# Fitting a Minibinder to a Fido Domain

The surface this binder covers is mostly helical, with loops at its edges, and mixes hydrophobic patches with charged side chains. It belongs to a Fido domain-containing protein from the Bacteroidota/Chlorobiota group, and the sequence shown may be just one domain of that protein.

Target: MPNAGPVWLDAEIVLELNRQVLRFSDETPGVRGGTRLKAALMRPKAQYLYSGIRSYPHLAAHYAEAITGKHVFRGDNKRTSLAAAAVFLRLNGLDIEATLPPTETSETFDDEAFKHIIALSTGKINAVAFGNWLASLARKQS

Starting minibinder, 81 residues: MKKYLKEIKKIAKEKGLTFDEALIEFIMTKFGLSKEEVERLMKTGRIGIVVIQMLIEDSNDPSDIEGLKKDLKELSKNAKK

Predicted structure:
Amino acid sequence: MPNAGPVWLDAEIVLELNRQVLRFSDETPGVRGGTRLKAALMRPKAQYLYSGIRSYPHLAAHYAEAITGKHVFRGDNKRTSLAAAAVFLRLNGLDIEATLPPTETSETFDDEAFKHIIALSTGKINAVAFGNWLASLARKQS
Amino acid sequence: MKKYLKEIKKIAKEKGLTFDEALIEFIMTKFGLSKEEVERLMKTGRIGIVVIQMLIEDSNDPSDIEGLKKDLKELSKNAKK
């Protein structure tokens, strides 16, 4: 049981997630500039405070939607969005496939995650639908 | 400094490896993964999530954001290539 409400991500954590996702890649890490990252990180807090959202998977989905939808990073906003959602859940006591050790079924998960994050980034699904998907994964691990 | 980061640095020094090479060896041993499986993690970008999971696992308090940030910065500092 959480002791003090959600453990929120901040800008430094997400910047480091972007760097780690790209660590072995040719793509350039870092923000595009401006305050886009800070604005994106405020969205899940606003959902919690003003919309009453208490589901960790749905708060995680708001991180993913904000990061990929605002093109916060120069490269790999999609994988950084997934990493941010996964890490937020892990910090708050929920495990999903993306935070588990790699297995032989990891290719299937990677395909499903890719489909969902593309759908989120193009607006085919919203944060609610993405959060429902994350919640289905979290129930399997808890 | 967390136990896993210290061990990775030790491996790098003892085997004459870059930090990233030692990190890869550590991950392979810890999770019983083949080189091909780790290469897939690198290709899909999932390696970053695995690294973060390792740092959280090595922590006495998984909700310690400030400790996690310190470890992530140390990781990035060592990977300067």
């Amino acid at each position: 049981m959480p002791n003090a409400g959600p453990v929120w991500l901040d800008a430094e954590i997400v910047l480091e997630l972007n760097r780690q996702v790209l660590r072995f890649s040719d793509e350039t890490p870092g923000v595009r500039g401006g305050t886009r990252l800070k604005a994106a990180l405020m969205r899940p807090k606003a959902q919690y405070l003003y919309s009453g959202i208490r589901s960790y998977p749905h708060l995680a989905a708001h991180y993913a939607e904000a990061i990929t939808g605002k093109h916060v990073f120069r490269g790999d906003n999609k994988r950084t969005s997934l990493a941010a959602a996964a890490v937020f859940l892990r910090l708050n006591g929920l495990d999903i496939e993306a935070t588990l050790p790699p297995t032989e079924t990891s290719e299937t998960f990677d395909d499903e995650a890719f489909k969902h994050i593309i759908a989120l980034s193009t607006g085919k699904i919203n944060a609610v639908a993405f959060g429902n998907w994350l919640a289905s994964l979290a129930r399997k691990q808890s | 400094m967390k136990k896993y980061l210290k061990e990775i640095k030790k491996i790098a020094k003892e085997k004459g490896l870059t930090f990233d090479e030692a990190l890869i060896e550590f991950i392979m041993t810890k999770f019983g993964l083949s080189k091909e499986e780790v290469e897939r993690l690198m290709k899909t970008g999932r390696i970053g999530i695995v690294v973060i999971q390792m740092l959280i696992e090595d922590s006495n308090d998984p909700s310690d954001i400030e400790g996690l940030k310190k470890d992530l910065k140390e990781l990035s500092k060592n990977a300067k290539k």

Every structure and binding outcome here is a computed estimate, and none has been measured. Each variant is made from the running best and compared with it. Residues belong to the binder unless marked as the target's.

## 1. L23W and Q53M

Problem: What happens with L23W in helix 2 and Q53M in helix 4?

Solution: The variant is predicted to bind far more weakly, and no reliable pose emerges. L23 rests against target R23, while Q53 hydrogen-bonds to the backbone of target T99. Tryptophan may be too bulky, and methionine gives up the bonding amide, but the two effects cannot be separated.

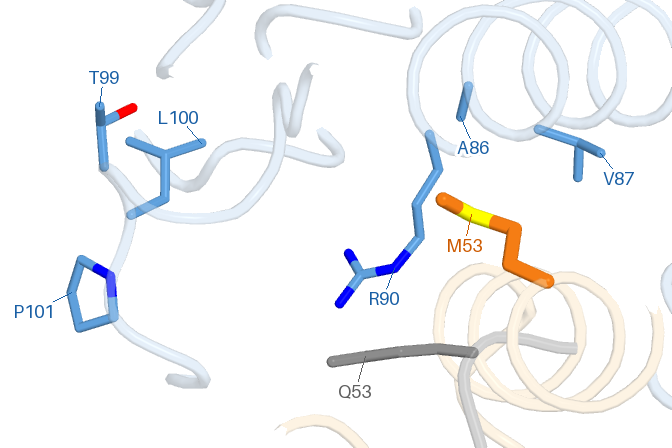
Q53M near target R90, T99 and P101, with the old side chain gray, the new one orange and target residues blue. Throughout, dashed lines are the polar contacts of just the one model drawn; only those that persist from model to model count as bonds in the text.

## 2. R46N

Problem: How does R46N, in helix 4, fare alone?

Solution: It is predicted to diminish binding sharply. R46 forms a salt bridge with target D110 and a hydrogen bond to the backbone of target E97. Short, neutral asparagine may fail to replace these links in this design, though the variant's placement is too uncertain to tell.

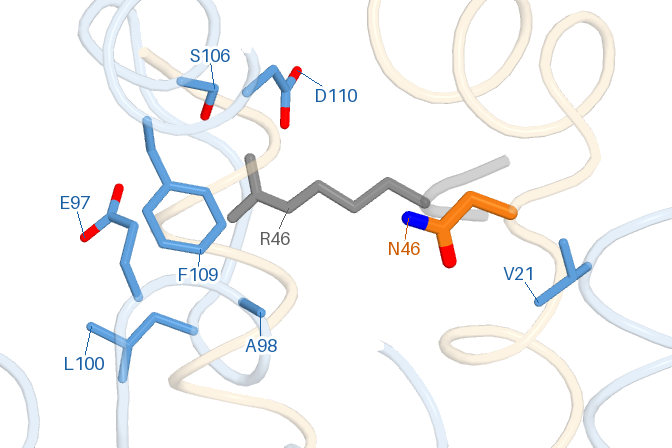
R46N overlaid on the earlier pose, with target E97, A98 and D110.

## 3. D20Q, I24L and G48A

Problem: What comes of D20Q and I24L in helix 2, plus G48A in helix 4?

Solution: The trio is inferior by the score. Q20 still touches target R23 and F24 but lacks the salt bridge D20 makes to that arginine. L24 stays against target F24, and A48 adds contact with target Q20 and V21. The lost charge pair is a plausible cost, though it is not isolated.

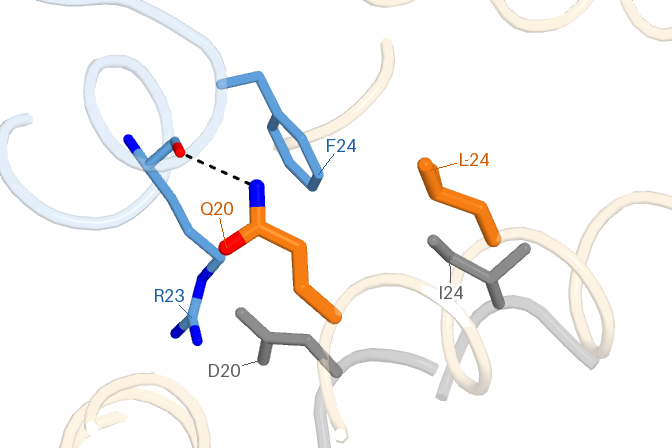
D20Q and I24L beside target R23 and F24.

## 4. I47M and I56L

Problem: Does it matter if helix 4 takes I47M and I56L?

Solution: This variant is predicted to bind more tightly and becomes the running best. The partners are unchanged: target F24 for position 47 and target R90 for position 56. Methionine and leucine suit helices better than beta-branched isoleucine and may settle more easily against these neighbors, but neither earns individual credit.

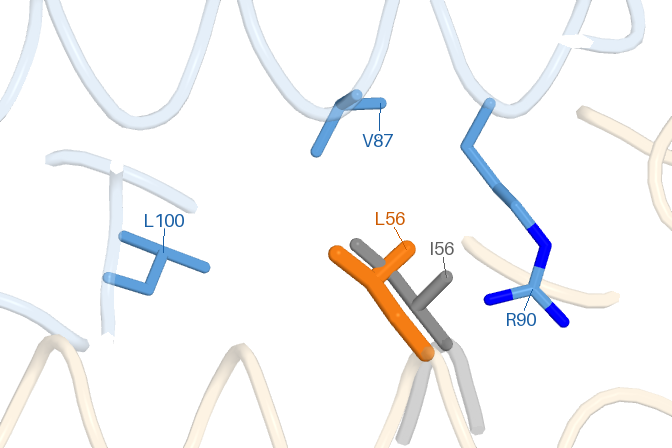
I56L with target V87, R90 and L100, the old binder overlaid on the new pose.

## 5. I65K

Problem: What does a charge do in helix 5, introduced by I65K?

Solution: The swap is predicted to boost binding and is carried forward. K65 keeps isoleucine's contacts with target V7, I13 and L91 and adds a hydrogen bond to the backbone of target W8. Its carbon chain apparently serves the hydrophobic patch while its amine reaches a polar partner. This seems to outweigh the contacts lost between L68 and target I13 and between K69 and target D10.

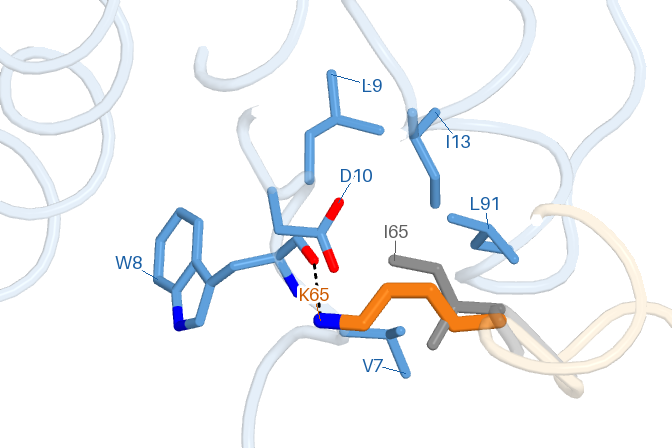
I65K among target V7, W8, I13 and L91.

## 6. V50N and L75K

Problem: How about V50N in helix 4 with L75K in helix 5?

Solution: Predicted binding is much weaker, and the complex cannot be modelled reliably. V50 lies against target P101. L75 leans on target Q20, with its backbone hydrogen-bonded to target R23. Asparagine may suit the proline ring poorly, and lysine may be repelled by the arginine. Either could be responsible.

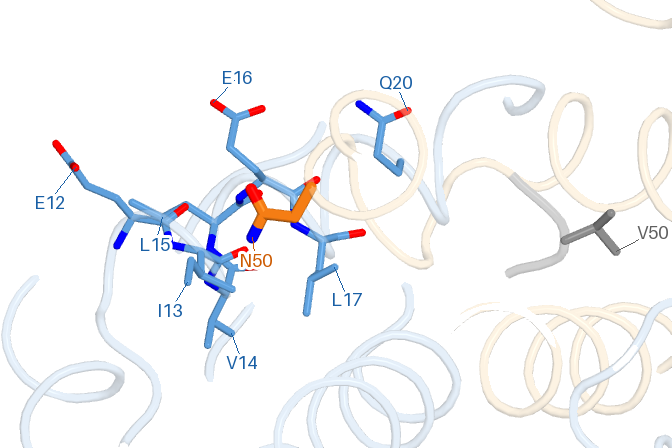
V50N overlaid on the earlier pose, with target I13, E16, L17 and Q20.

## 7. A79S

Problem: What follows from A79S, in the loop after helix 5?

Solution: Predicted binding is essentially unchanged, so the running best stands. Alanine and serine both only graze target R23, and the hydroxyl finds no target partner. Elsewhere, Q53 loses a hydrogen bond to target T99 at no evident cost.

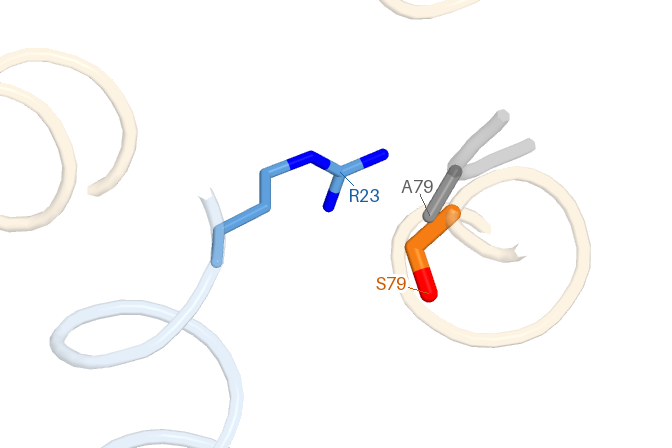
A79S next to target R23.

## 8. I24L, R46N and L68M

Problem: What if I24L and R46N join L68M, in helix 5?

Solution: By the score, the combination is greatly inferior, and its pose is unresolved. In the running best, I24 meets target F24, L68 brushes target V87 and L91, and R46 pairs with target D110 while lying near the like charge of target R79. Losing that salt bridge may contribute, but the other swaps cloud the comparison.

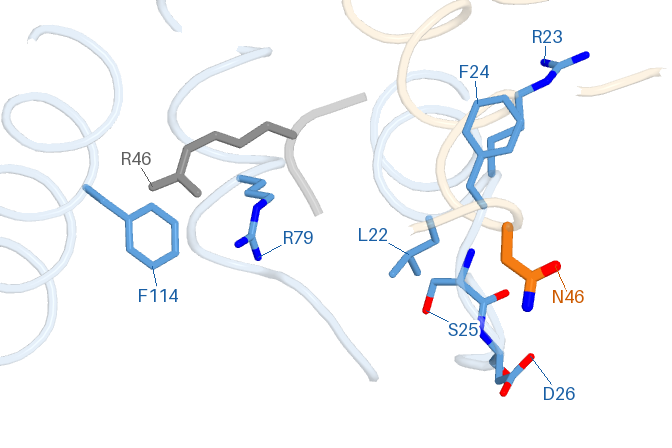
R46N overlaid on the earlier pose, with target R23, F24, R79 and F114.

## 9. F31Y, R46N and D64S

Problem: And if R46N comes with F31Y in helix 2 and D64S in the loop before helix 5?

Solution: The variant is predicted to bind more tightly, and all three swaps enter the running best. N46 hydrogen-bonds to target R79 and D110, a job a neutral amide can do without charge repulsion. Y31 keeps an aromatic ring on target P101, and S64, like D64, only skims target L91. Given variants 2 and 8, asparagine's value seems to depend on its company.

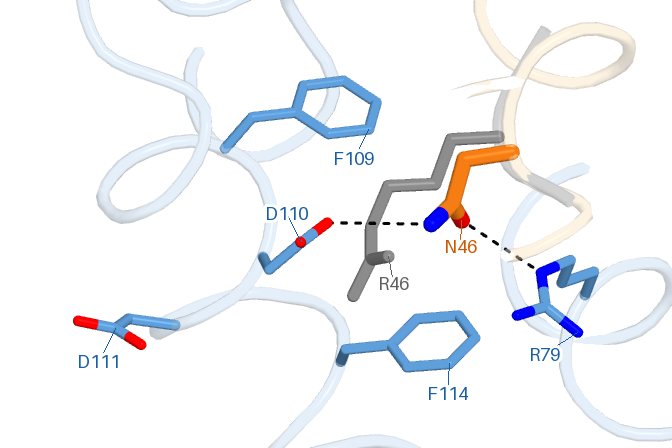
R46N near target R79 and D110.

## 10. L41Y

Problem: What is the effect of L41Y in helix 3?

Solution: It is predicted to diminish binding greatly. Neither residue holds a lasting target contact, yet the binder shifts. L23 leaves target R23, I24 leaves target F24, and K69 loses its salt bridge to target E12. The larger ring may disturb the binder's own packing.

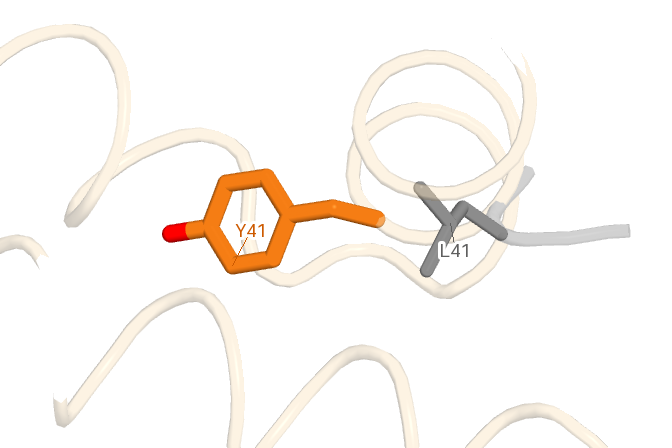
L41Y, with the old binder overlaid on the new pose and no target residue close enough to draw.

## 11. M42G and A79P

Problem: How does the design respond to M42G in helix 3 and A79P in the terminal loop?

Solution: It is predicted to bind much more weakly. Glycine gives up methionine's contact with target F24, and proline loses alanine's light touch on target R23. The pose moves, parting K69 from its salt bridge with target E12, and K73 from target E16. Lost packing and altered backbone flexibility are both plausible causes.

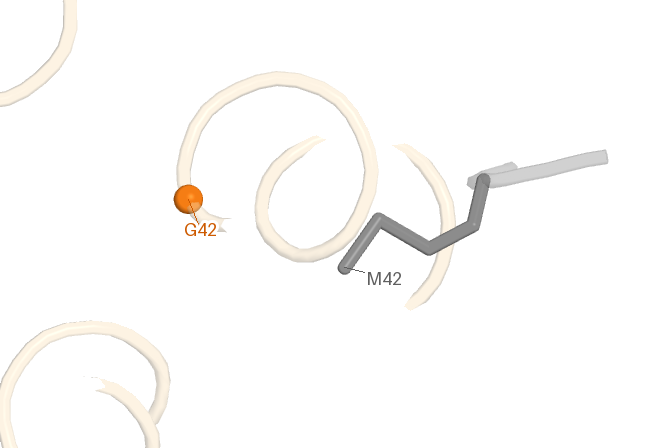
M42G, with the old binder overlaid on the new pose and no target residue in drawing range.

## 12. N46R and S64N

Problem: What results from restoring arginine with N46R, alongside S64N?

Solution: The pair is inferior by the score. R46 touches target D110 but lacks asparagine's hydrogen bonds to target R79 and D110. N64 remains marginal to target L91, and E66 moves near the like charge of target D10. This suggests asparagine suits position 46 here, though the second swap prevents a clean test.

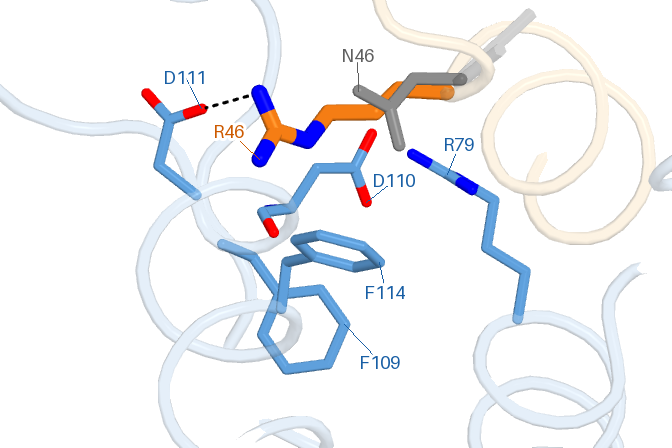
N46R near target R79 and D110.

## 13. K69Y

Problem: What does K69Y do in helix 5?

Solution: The score is about level, and the swap is not kept. K69 forms salt bridges with target D10 and E12, whereas Y69 lies across target E12, I13 and E16. K73 moves its salt bridge from target E12 to target E16. The new packing may offset the lost charge pairs.

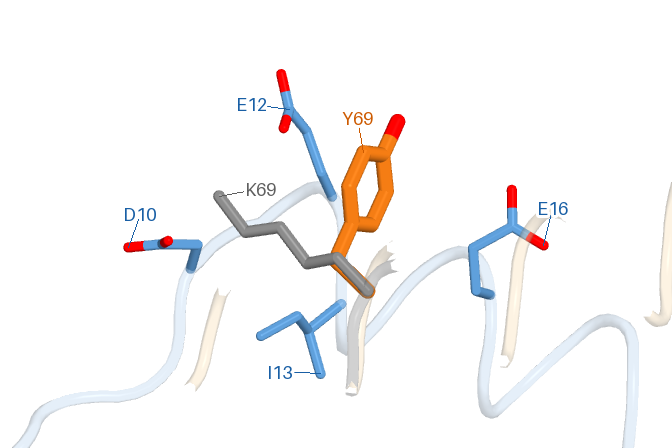
K69Y among target D10, E12, I13 and E16.

## 14. D20N, L41Y and S63N

Problem: What happens when D20N and L41Y accompany the loop swap S63N?

Solution: Together they are predicted to diminish binding severely, and the pose shifts. N20 trades the salt bridge to target R23 for a hydrogen bond and leaves target F24. Y41 just reaches target P102, and N63 loses serine's faint contact with target L91. Because L41Y alone causes a large drop, this says little about the other swaps.

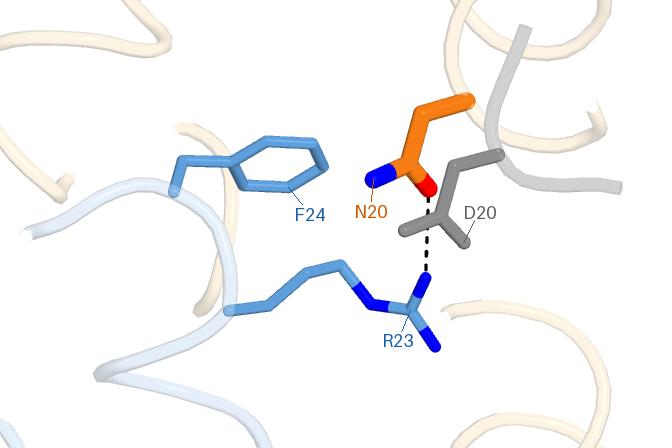
D20N beside target R23 and F24.

## 15. V51E

Problem: How does helix 4 take V51E?

Solution: The variant is far inferior by the score, with no dependable pose. V51 only lightly touches target Q20 and F24, so lost contact explains little. Glutamate may bring a charge into a partly buried spot where it is poorly solvated.

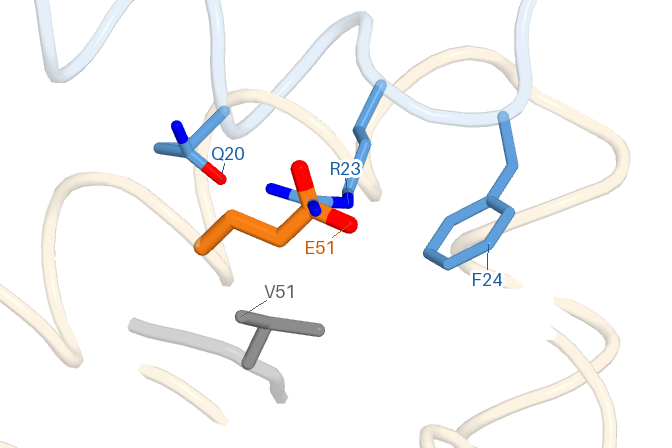
V51E overlaid on the earlier pose, with target Q20, R23 and F24.

## 16. A79S

Problem: What does A79S do in the present running best?

Solution: This time it is predicted to bind far more weakly, and no trustworthy pose is found. The slight contact between A79 and target R23 does not explain this. The contrast with variant 7 may reflect the changed background or uncertainty in the prediction.

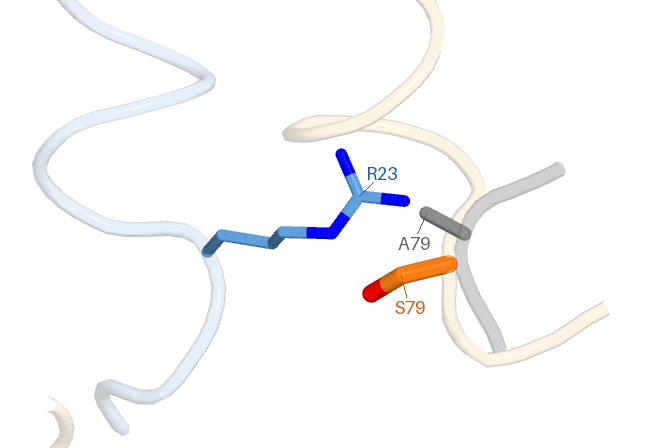
A79S overlaid on the earlier pose, next to target R23.

## 17. V51H, I52T and S76A

Problem: What about V51H and I52T in helix 4, with S76A in helix 5?

Solution: Predicted binding falls steeply, and the binder's position is uncertain. V51 skirts target Q20 and F24, I52 sits against target L17 and Q20, and S76 hydrogen-bonds to target E16 and Q20. The swaps add bulk, trim hydrophobic surface and remove a hydroxyl, respectively, so any could unsettle this region.

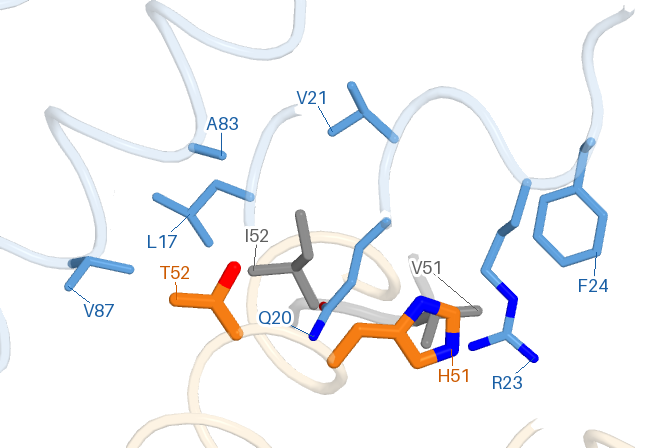
V51H and I52T near target L17, Q20 and F24.

## 18. R40L

Problem: What comes of R40L in helix 3?

Solution: The swap is predicted to diminish binding markedly and yields no reliable complex. Although R40 pairs with target D110 in the starting design, it has no persistent target contact in the running best. The contacts therefore leave this result unexplained.

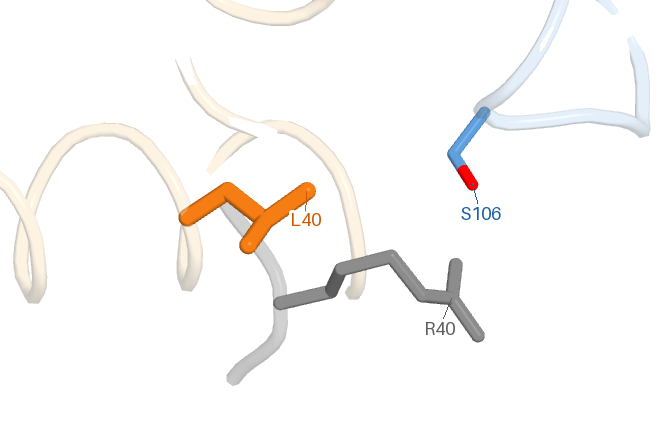
R40L overlaid on the earlier pose, near target S106.

## 19. Y31N and L75K

Problem: How does Y31N fare together with L75K?

Solution: The pair is predicted to bind much more weakly, without a settled pose. Y31N removes the ring covering target P101, and L75K puts a positive charge where leucine meets target Q20 and R23. Both variants containing L75K do poorly, but each also alters a residue touching target P101, so the blame remains open.

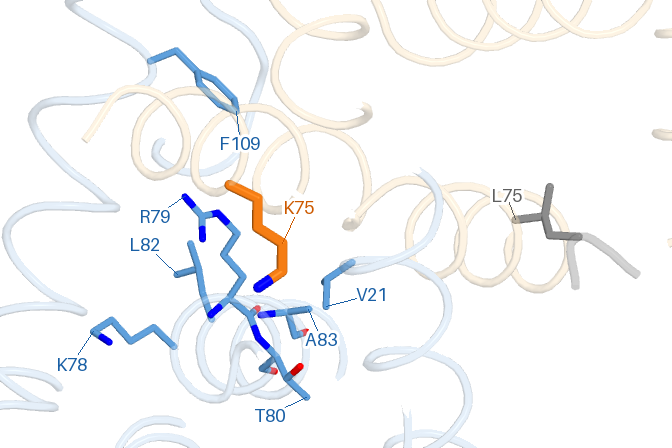
L75K overlaid on the earlier pose, with target V21, K78 and R79.

## The resulting design

The overall best is variant 9, which carries F31Y, R46N, I47M, I56L, D64S and I65K. It is far superior to the start by the score, and its interface is predicted with confidence.

Final sequence: MKKYLKEIKKIAKEKGLTFDEALIEFIMTKYGLSKEEVERLMKTGNMGIVVIQMLLEDSNDPSSKEGLKKDLKELSKNAKK

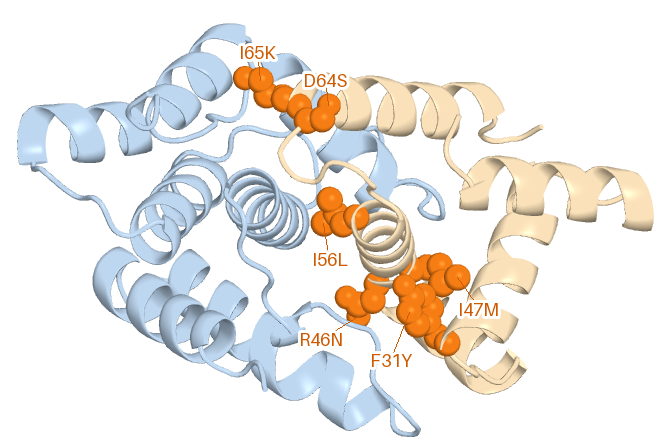
The whole final complex, with the target pale blue, the binder pale orange and side chains that differ from the start as orange spheres.

## What this target wants

The predictions favor hydrophobic cover along the target's helices. I24, M42 and M47 surround target F24, I49 meets target V21, I52 meets target L17, and L56 and L68 reach target V87. Y31 and V50 offer nonpolar surfaces to target P101.

Around this packing, they favor well-placed polar groups: an acid at 20 for target R23, a hydroxyl at 76 for target E16 and Q20, and, in the final background, an amide at 46 between target R79 and D110. Lysine at 65 has the clearest individual support, combining hydrophobic contact with a bond to the backbone of target W8. Lysines at 69 and 73 complement the acidic patch around target E12, although tyrosine does about as well at 69.

The predictions disfavor tyrosine at 41, glutamate at 51, leucine at 40 and, in the final background, serine at 79, even though these positions make little or no target contact. Less certainly, because the swaps come in groups, they argue against neutralizing D20, stripping hydrophobic side chains from 31, 42, 50 or 52, and placing lysine at 75.